Interviewer: The target is an Ig-like domain-containing protein from Gammaproteobacteria, and the binder is an antibody Fv.

Target: MNNHATRYGLWVLALSALSQPAQASTWQICRMDVRITEVVKRPYPQLQAQILKITPASATVECPEVGTTLTFTPETTDYQAPLPRRQWPGKGQSVRVDYRYLDGICKGDGNDYACRIKHYPLVDR

Starting design: VH: EVKLEESGGGLVQPGGSMKLSCVASGFTLGDYNANWVRQSPEKGLDWVAEIDDDDDDVVTHYAESVKGRFTISRDDSKNSVYLQMNNLRPEDTGIYYCTPLLPPLDYWGQGTLVTVSA VL: DVVMTQTPLSLPVSLGDQASISCRSSQSALDSDGDNYLHWFLQKPGQSPKLLIYKASNRLSGVPERFSGSGSGTDFTLKISRVEAEDLGVYFCSQSHGNSVTFGGGTKLEIK

Here is the predicted structure of the unmutated complex.
Amino acid sequence: MNNHATRYGLWVLALSALSQPAQASTWQICRMDVRITEVVKRPYPQLQAQILKITPASATVECPEVGTTLTFTPETTDYQAPLPRRQWPGKGQSVRVDYRYLDGICKGDGNDYACRIKHYPLVDR
Amino acid sequence: EVKLEESGGGLVQPGGSMKLSCVASGFTLGDYNANWVRQSPEKGLDWVAEIDDDDDDVVTHYAESVKGRFTISRDDSKNSVYLQMNNLRPEDTGIYYCTPLLPPLDYWGQGTLVTVSA
Amino acid sequence: DVVMTQTPLSLPVSLGDQASISCRSSQSALDSDGDNYLHWFLQKPGQSPKLLIYKASNRLSGVPERFSGSGSGTDFTLKISRVEAEDLGVYFCSQSHGNSVTFGGGTKLEIK
Repeated sequence: MNNHATRYGLWVLALSALSQPAQASTWQICRMDVRITEVVKRPYPQLQAQILKITPASATVECPEVGTTLTFTPETTDYQAPLPRRQWPGKGQSVRVDYRYLDGICKGDGNDYACRIKHYPLVDR
Repeated sequence: EVKLEESGGGLVQPGGSMKLSCVASGFTLGDYNANWVRQSPEKGLDWVAEIDDDDDDVVTHYAESVKGRFTISRDDSKNSVYLQMNNLRPEDTGIYYCTPLLPPLDYWGQGTLVTVSA
Repeated sequence: DVVMTQTPLSLPVSLGDQASISCRSSQSALDSDGDNYLHWFLQKPGQSPKLLIYKASNRLSGVPERFSGSGSGTDFTLKISRVEAEDLGVYFCSQSHGNSVTFGGGTKLEIK
């Protein structure tokens, strides 16, 4: 209901490509410095941010490109829960996100398929 | 230990009023948007209302079926959310749950029963 | 509003069987962030709903591996590879992508 218009602000290039090997078994980590450009409050709260700097955990980790827009729900540092709303950064603030993903095989209705688990913990700089 | 406890339900006649309360413990409810969701055998789970977590400029949202009749509010000093229900109808009958409704958070109370019957 | 259609309404099984529950959304649950905002809950008798799967395929911590979710856009499936007695109850899907949160009508998983 609210934030419907901000949800339509779809200028974000999502990581939709499945170029990753389906058999990756370790977390891939991209440390990203981002600037918050929009705060979406409902129905599912999200941040939009411009990526300012990326440091992959290793040379083989695929990360988003600097300058692209990221849409995410910020999480606690241990990525077990959404970050409490009063701890969310505001528009214009710069923060660090340890974007982490794990590619694997998920089981569907009669078929396995490639899938990605993603987390966006905010971390101290 | 996280808990949500709804209260204030009971039997009420059509056209009547009732106020529900929800008290959180083990976490700060004001850190999240808060929602009322109701459940009945006929309609299943049915979202009712939402109040955002902004202390200065509170925004509320309502299901079309309850607009103008229900008012959600909160009191962060009491870690509580409320639902004032006016001009109640038989179709408002159900168990009312309080929840942030924000997966992967899985915080729900046990619900409070509202019965609207002549 | 977004209408969520679940099938079947009732799913009788024997313990150890595989179970499959379908949820279809009248509007896409796929967001621009690449995630599907479609979630699965289990409600056991006398209890509040409990989250099992969020964003289509992510198991909540503590949910057994026999539960898996799949699908994208408008068609989603919850699968239980080997039904156990503790899995019995009513399963609901929910979407949180549209203007409001809406729920499916439920699927009762019960013993034959």

What is the site like?

Designer: It combines loops around Tyr44 and Pro82, helical Arg85 and Arg86, and strands bearing Gln46, Cys106 and Lys118. All structures and outcomes here are computed predictions, not measurements. Numbering is sequential along each chain; binder residues are marked VH or VL, and unmarked ones are the target's.

Interviewer: What does VH Asp54Thr/VL Gly34Leu/VL Ser57Thr do?

Designer: VH Asp54 forms a salt bridge with Lys41, VL Gly34 grazes Lys118, and VL Ser57 brushes Cys106 and Tyr113. The mutant is predicted to diminish binding and is dropped. It has no reliable pose; losing the salt bridge may matter, but no mutation can be singled out.

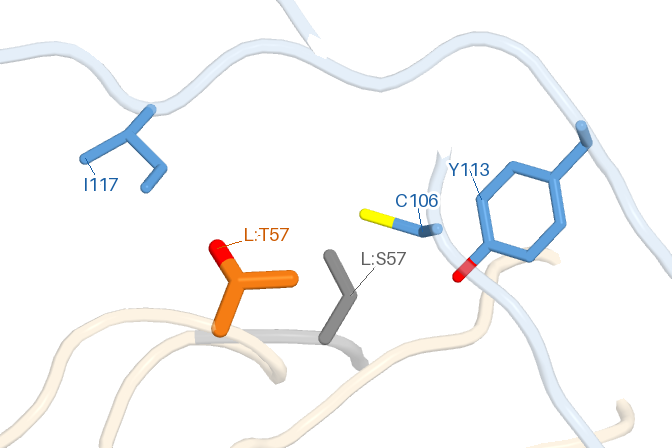
VL Ser57Thr, old side chain gray and new orange, with target Cys106, Tyr113 and Ile117 in blue. Dashes in these pictures mark polar contacts in a single prediction; the text follows the consensus of the predictions, so the two can differ.

Interviewer: And VL Asn99Ser?

Designer: This CDR-L3 asparagine makes a backbone hydrogen bond to Arg42. Predicted binding is about unchanged, so the starting design stays. Serine keeps the bond, which presumably needs no particular side chain.

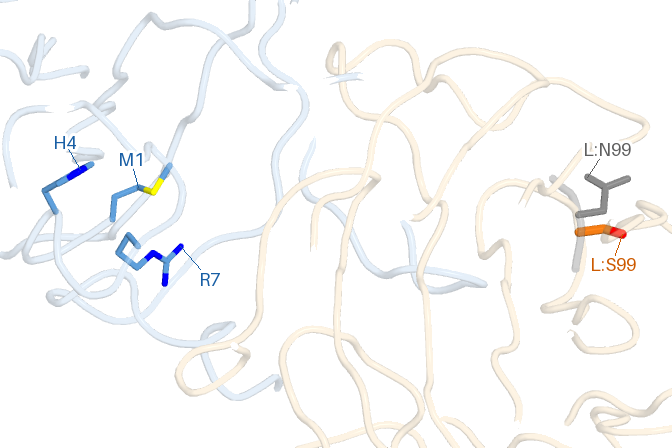
VL Asn99Ser with target Met1, His4 and Arg7.

Interviewer: What about VL Ser57Phe?

Designer: The CDR-L2 serine only skims Cys106 and Tyr113. Phenylalanine is predicted to boost binding, giving the best design so far. The pose shifts, and the ring lies against Cys106, Cys115, Arg116 and Ile117, probably covering strand surface that serine cannot reach.

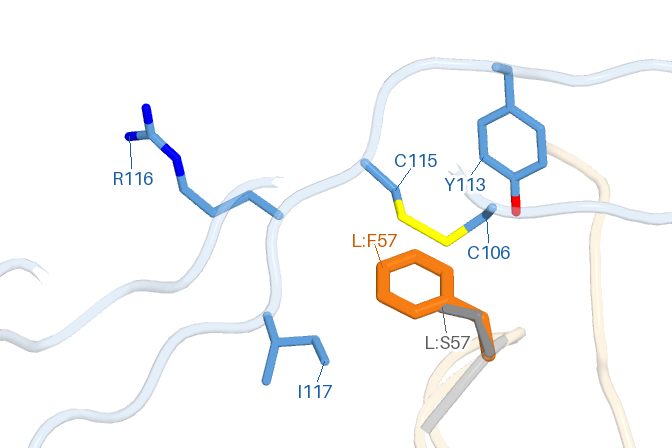
VL Ser57Phe with target Cys106, Cys115, Arg116 and Ile117, the old binder overlaid on the new pose.

Interviewer: On that design, how does VL Asp35Asn fare?

Designer: The CDR-L1 aspartate pairs with Lys118. The swap is predicted to diminish binding and is rejected. The pose is uncertain, but asparagine is similar in size and neutral, which suggests the charge matters.

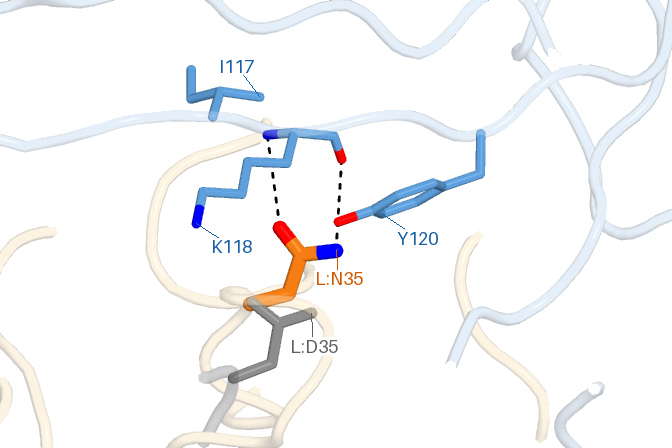
VL Asp35Asn with target Ile117, Lys118 and Tyr120.

Interviewer: And VH Asp31Asn/Tyr32Phe/Pro104Ile?

Designer: VH Asp31 and VH Tyr32 rest on Pro84, the former also bonding backbone to backbone with Arg85, while VH Pro104 meets Pro82. Together the mutations are predicted to diminish binding greatly, so none is kept. Without a dependable pose, the cause is unresolved.

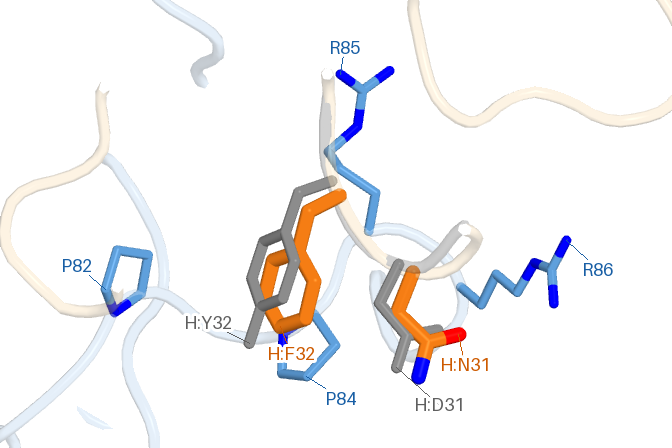
VH Asp31Asn/Tyr32Phe overlaid on the earlier pose, with target Pro82, Pro84, Arg85 and Arg86.

Interviewer: What happens with VH Asp57Glu/VL Asp31Leu/VL Gly98Lys?

Designer: VH Asp57 has no lasting contact, VL Asp31 hydrogen-bonds to Gln46, and VL Gly98 grazes Pro43. This mutant is predicted to boost binding, and all three mutations carry forward. VL Leu31 sits against Pro43, while VL His97 and VL Lys98 replace VL Asn99 in backbone bonding to Arg42. Leucine plausibly suits the nonpolar proline ring, though its contribution isn't isolated.

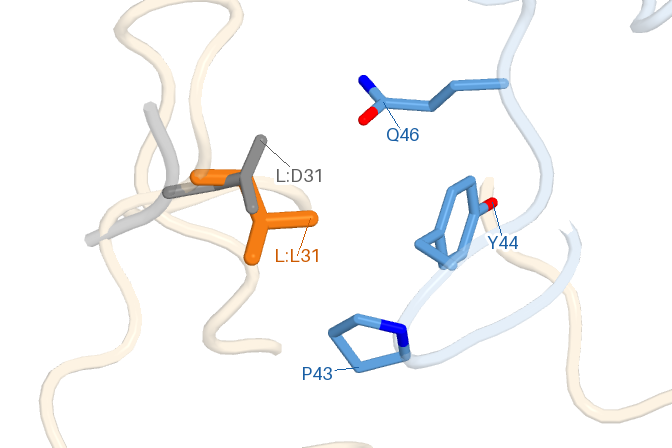
VL Asp31Leu with target Pro43, Tyr44 and Gln46.

Interviewer: And VH Leu102Phe/VL Phe57Glu/VL Asn99Glu?

Designer: VH Leu102 contacts Tyr44 and Pro45, VL Phe57 covers Cys106, Cys115 and Arg116, and VL Asn99 brushes Arg42. The combination is predicted to diminish binding and is discarded. VH Phe102 adds Thr73 and Pro82, VL Glu57 hydrogen-bonds to Tyr113, and VL Glu99 still hardly reaches Arg42. The gains may not repay losing the VL ring.

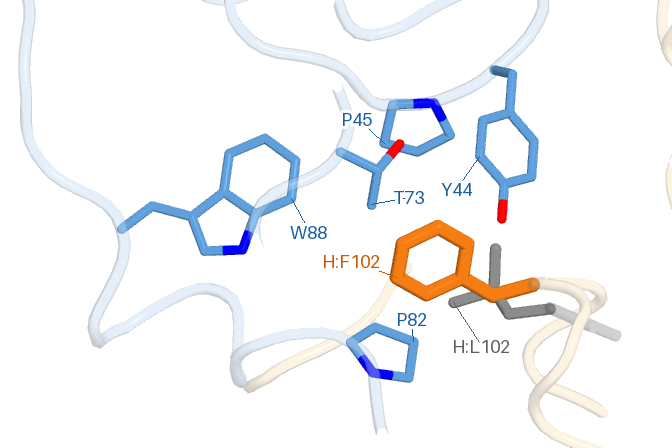
VH Leu102Phe with target Tyr44, Pro45, Thr73 and Pro82.

Interviewer: How about VH Pro103Gly?

Designer: This CDR-H3 proline makes a backbone hydrogen bond to Tyr44. Glycine is predicted to diminish binding sharply, so proline stays. The bond survives and VH Asp76 gains a salt bridge to Arg86, so contacts don't explain the result. Perhaps proline holds the loop in shape.

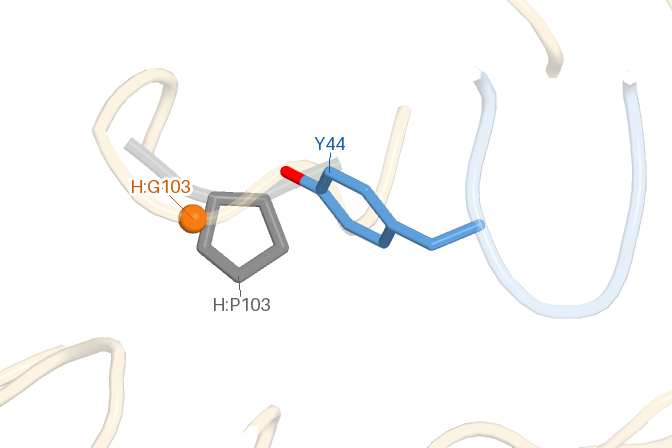
VH Pro103Gly with target Tyr44.

Interviewer: What does VL Asp35Asn do in the current design?

Designer: The aspartate still pairs with Lys118. Again the mutation is predicted to diminish binding and is left out. Asparagine finds no stable partner, VL Asp33 loses its backbone bond to Lys118, and VL Phe57 leaves Arg116. The salt bridge seems to anchor nearby contacts.

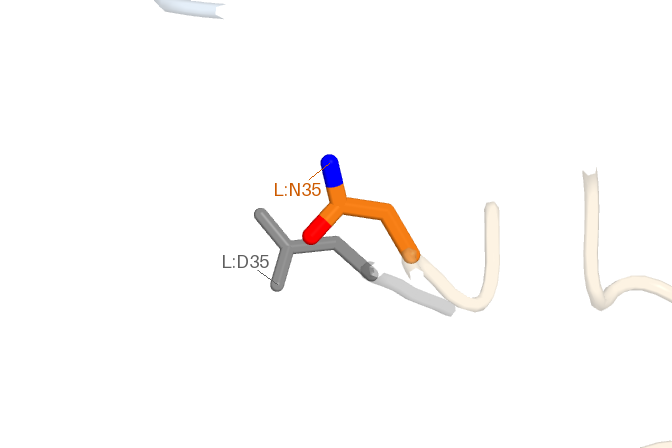
VL Asp35Asn, the old binder overlaid on the new pose.

Interviewer: And VH Leu105Ser?

Designer: The CDR-H3 leucine leans on Pro82. Serine is predicted to diminish binding greatly and isn't adopted. No trustworthy pose emerges, but a small polar side chain probably cannot replace that hydrophobic contact.

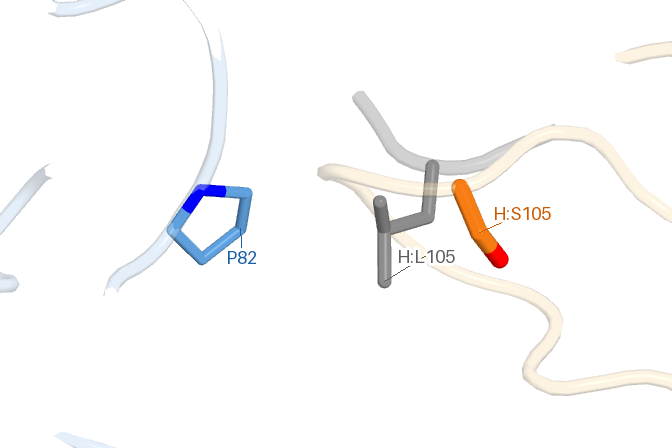
VH Leu105Ser overlaid on the earlier pose, with target Pro82.

Interviewer: What about VL Asp33Tyr?

Designer: This CDR-L1 aspartate hydrogen-bonds to Gln46, touches Thr71 and makes a backbone bond to Lys118. Tyrosine is predicted to diminish binding severely, so aspartate remains. The mutant's placement is uncertain; a bulky neutral ring may not fit this polar network.

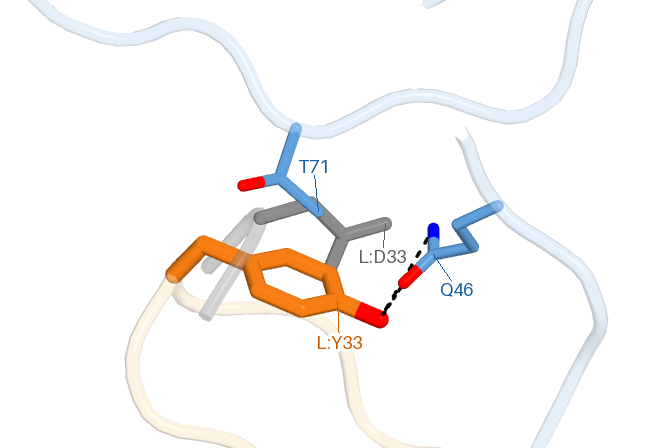
VL Asp33Tyr with target Gln46 and Thr71.

Interviewer: How does VH Pro104Gly/VL Val101His fare?

Designer: VH Pro104 rests on Pro82, while VL Val101, in CDR-L3, has no consistent contact. The pair is predicted to boost binding and becomes the best design so far. VH Gly104 only skims Gln80 through Pro82, but VL His101 meets Tyr44. VL Ser96 gains a hydrogen bond to Tyr44, VL Ser61 gains one to Gln80, and VH Pro103 trades its Tyr44 bond for packing. Enclosing that tyrosine may be the benefit, though neither mutation is tested alone.

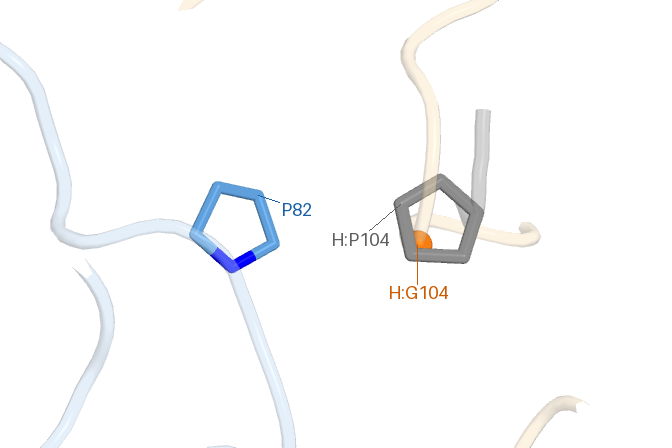
VH Pro104Gly with target Pro82.

Interviewer: And VH Gly30Lys/VL Lys98Gly?

Designer: VH Gly30 lacks a steady partner, and VL Lys98 now just brushes Arg42 and Pro43. The mutant is predicted to leave binding much the same and isn't kept. VH Lys30 finds no partner either, and VL Gly98 makes a backbone bond to Arg42, suggesting the lysine side chain there is dispensable.

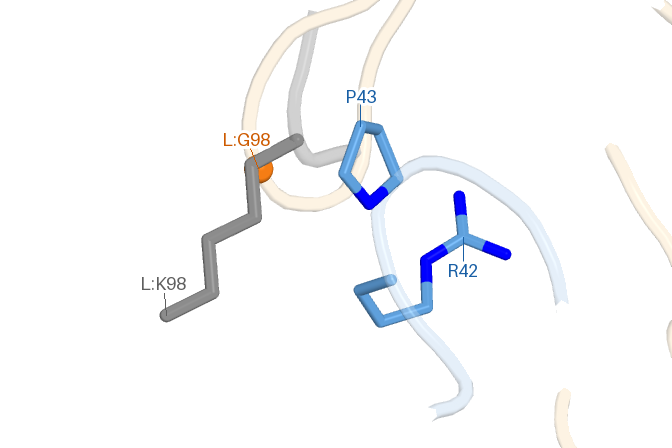
VL Lys98Gly with target Arg42 and Pro43.

Interviewer: What comes of VH Asp31Thr/VH Glu50Gln/VL Phe57Ile?

Designer: VH Asp31 engages Pro84 through Arg86, including a salt bridge to Arg86. VH Glu50 pairs with Arg42, and VL Phe57 covers Cys106 and Cys115. Replacing all three is predicted to diminish binding greatly, so they stay. No reliable pose results; removing two charges and a ring offers several possible causes.

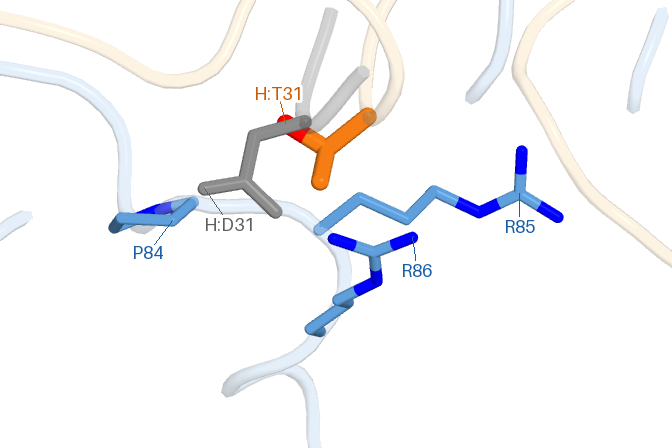
VH Asp31Thr with target Pro84, Arg85 and Arg86.

Interviewer: And VL Ser96Gly?

Designer: The CDR-L3 serine touches and hydrogen-bonds to Tyr44. Glycine is predicted to boost binding and is carried forward. The bond to Tyr44 now uses backbone, and VL Leu31 also reaches that tyrosine as VH Leu102 leaves it. VH Asp55 takes over from VH Asp54 at Lys41. Removing the side chain may let Tyr44 settle closer to VL.

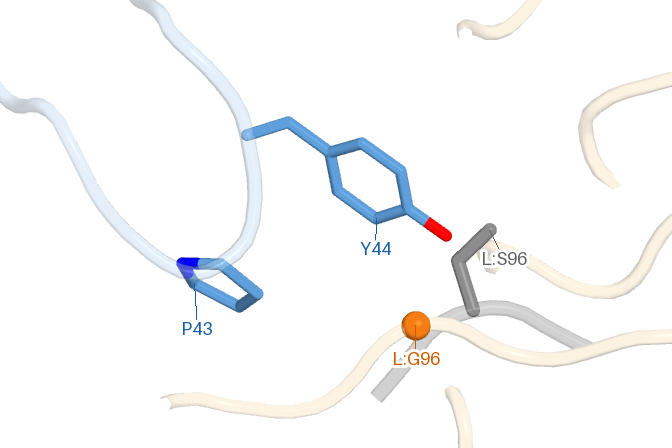
VL Ser96Gly with target Pro43 and Tyr44.

Interviewer: What does VH Asp31Leu do?

Designer: This CDR-H1 aspartate contacts Pro84, bonds to the backbones of Arg85 and Arg86, and pairs with Arg86's charge. Leucine is predicted to diminish binding sharply and is rejected. It still touches Pro84 and Arg86, but the polar links vanish, as do those from VH Thr28 to Arg86 and VH Asp55 to Lys41. Packing alone appears insufficient here.

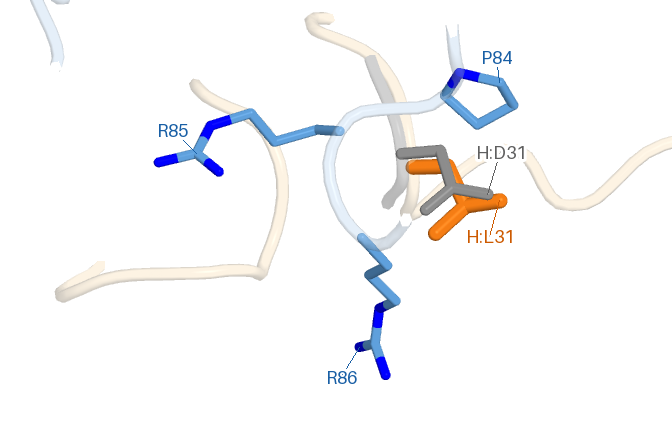
VH Asp31Leu with target Pro84, Arg85 and Arg86.

Interviewer: How about VH Asp53His/VL Phe57Tyr?

Designer: VH Asp53, in CDR-H2, forms salt bridges with Lys41 and Arg85; VL Phe57 lies on Cys106 and Cys115. Predicted binding holds about level, and the best design so far stands. Histidine touches and hydrogen-bonds to Arg85, while tyrosine keeps Cys115. Both may be adequate substitutes, or their effects may cancel.

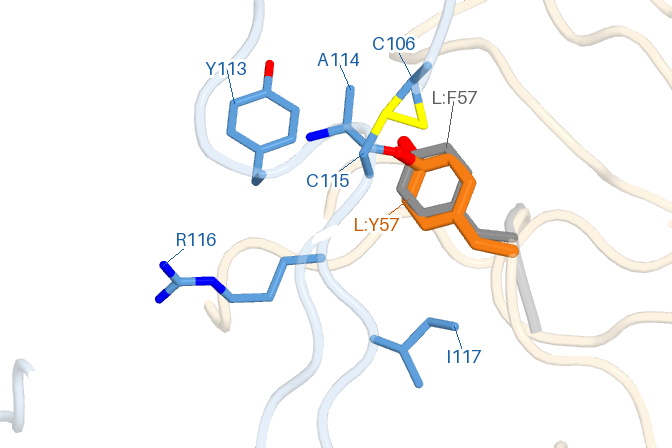
VL Phe57Tyr with target Cys106, Tyr113, Cys115 and Arg116.

Interviewer: Which design is best overall?

Designer: The one with VH Asp57Glu/Pro104Gly and VL Asp31Leu/Ser57Phe/Ser96Gly/Gly98Lys/Val101His. Together these are predicted to boost binding greatly over the start, with a confidently modelled interface.

Final design: VH: EVKLEESGGGLVQPGGSMKLSCVASGFTLGDYNANWVRQSPEKGLDWVAEIDDDDDEVVTHYAESVKGRFTISRDDSKNSVYLQMNNLRPEDTGIYYCTPLLPGLDYWGQGTLVTVSA VL: DVVMTQTPLSLPVSLGDQASISCRSSQSALLSDGDNYLHWFLQKPGQSPKLLIYKAFNRLSGVPERFSGSGSGTDFTLKISRVEAEDLGVYFCSQGHKNSHTFGGGTKLEIK

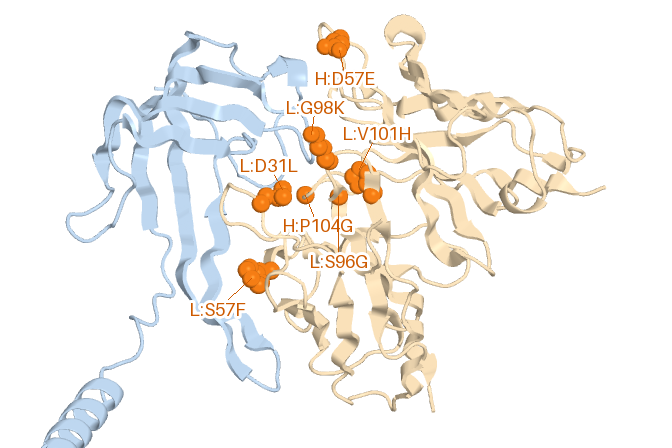
The final complex, target pale blue and binder pale orange, with side chains that differ from the start as orange spheres.

Interviewer: What does this target want from a binder?

Designer: The predictions favor acidic side chains facing its basic residues, most clearly VH Asp31 at Arg86 and VL Asp35 at Lys118, plus compact VL Asp33 beside Gln46. CDR-H2 acids meet Lys41 and Arg42, though their individual worth is untested.

They also favor an aromatic ring at VL position 57 against Cys106 and Cys115, and hydrophobic VH Leu105 on Pro82. Around Pro43 and Tyr44, they prefer rigid VH Pro103 and tiny VL Gly96; VL Leu31, VL His101 and VH Gly104 have support only in combinations.

They argue against neutralizing the anchoring aspartates, putting a bulky ring at VL position 33, or making VH position 105 small and polar. Glycine needs judging site by site: it is favored at VL position 96 but strongly disfavored at VH position 103, although both face Tyr44.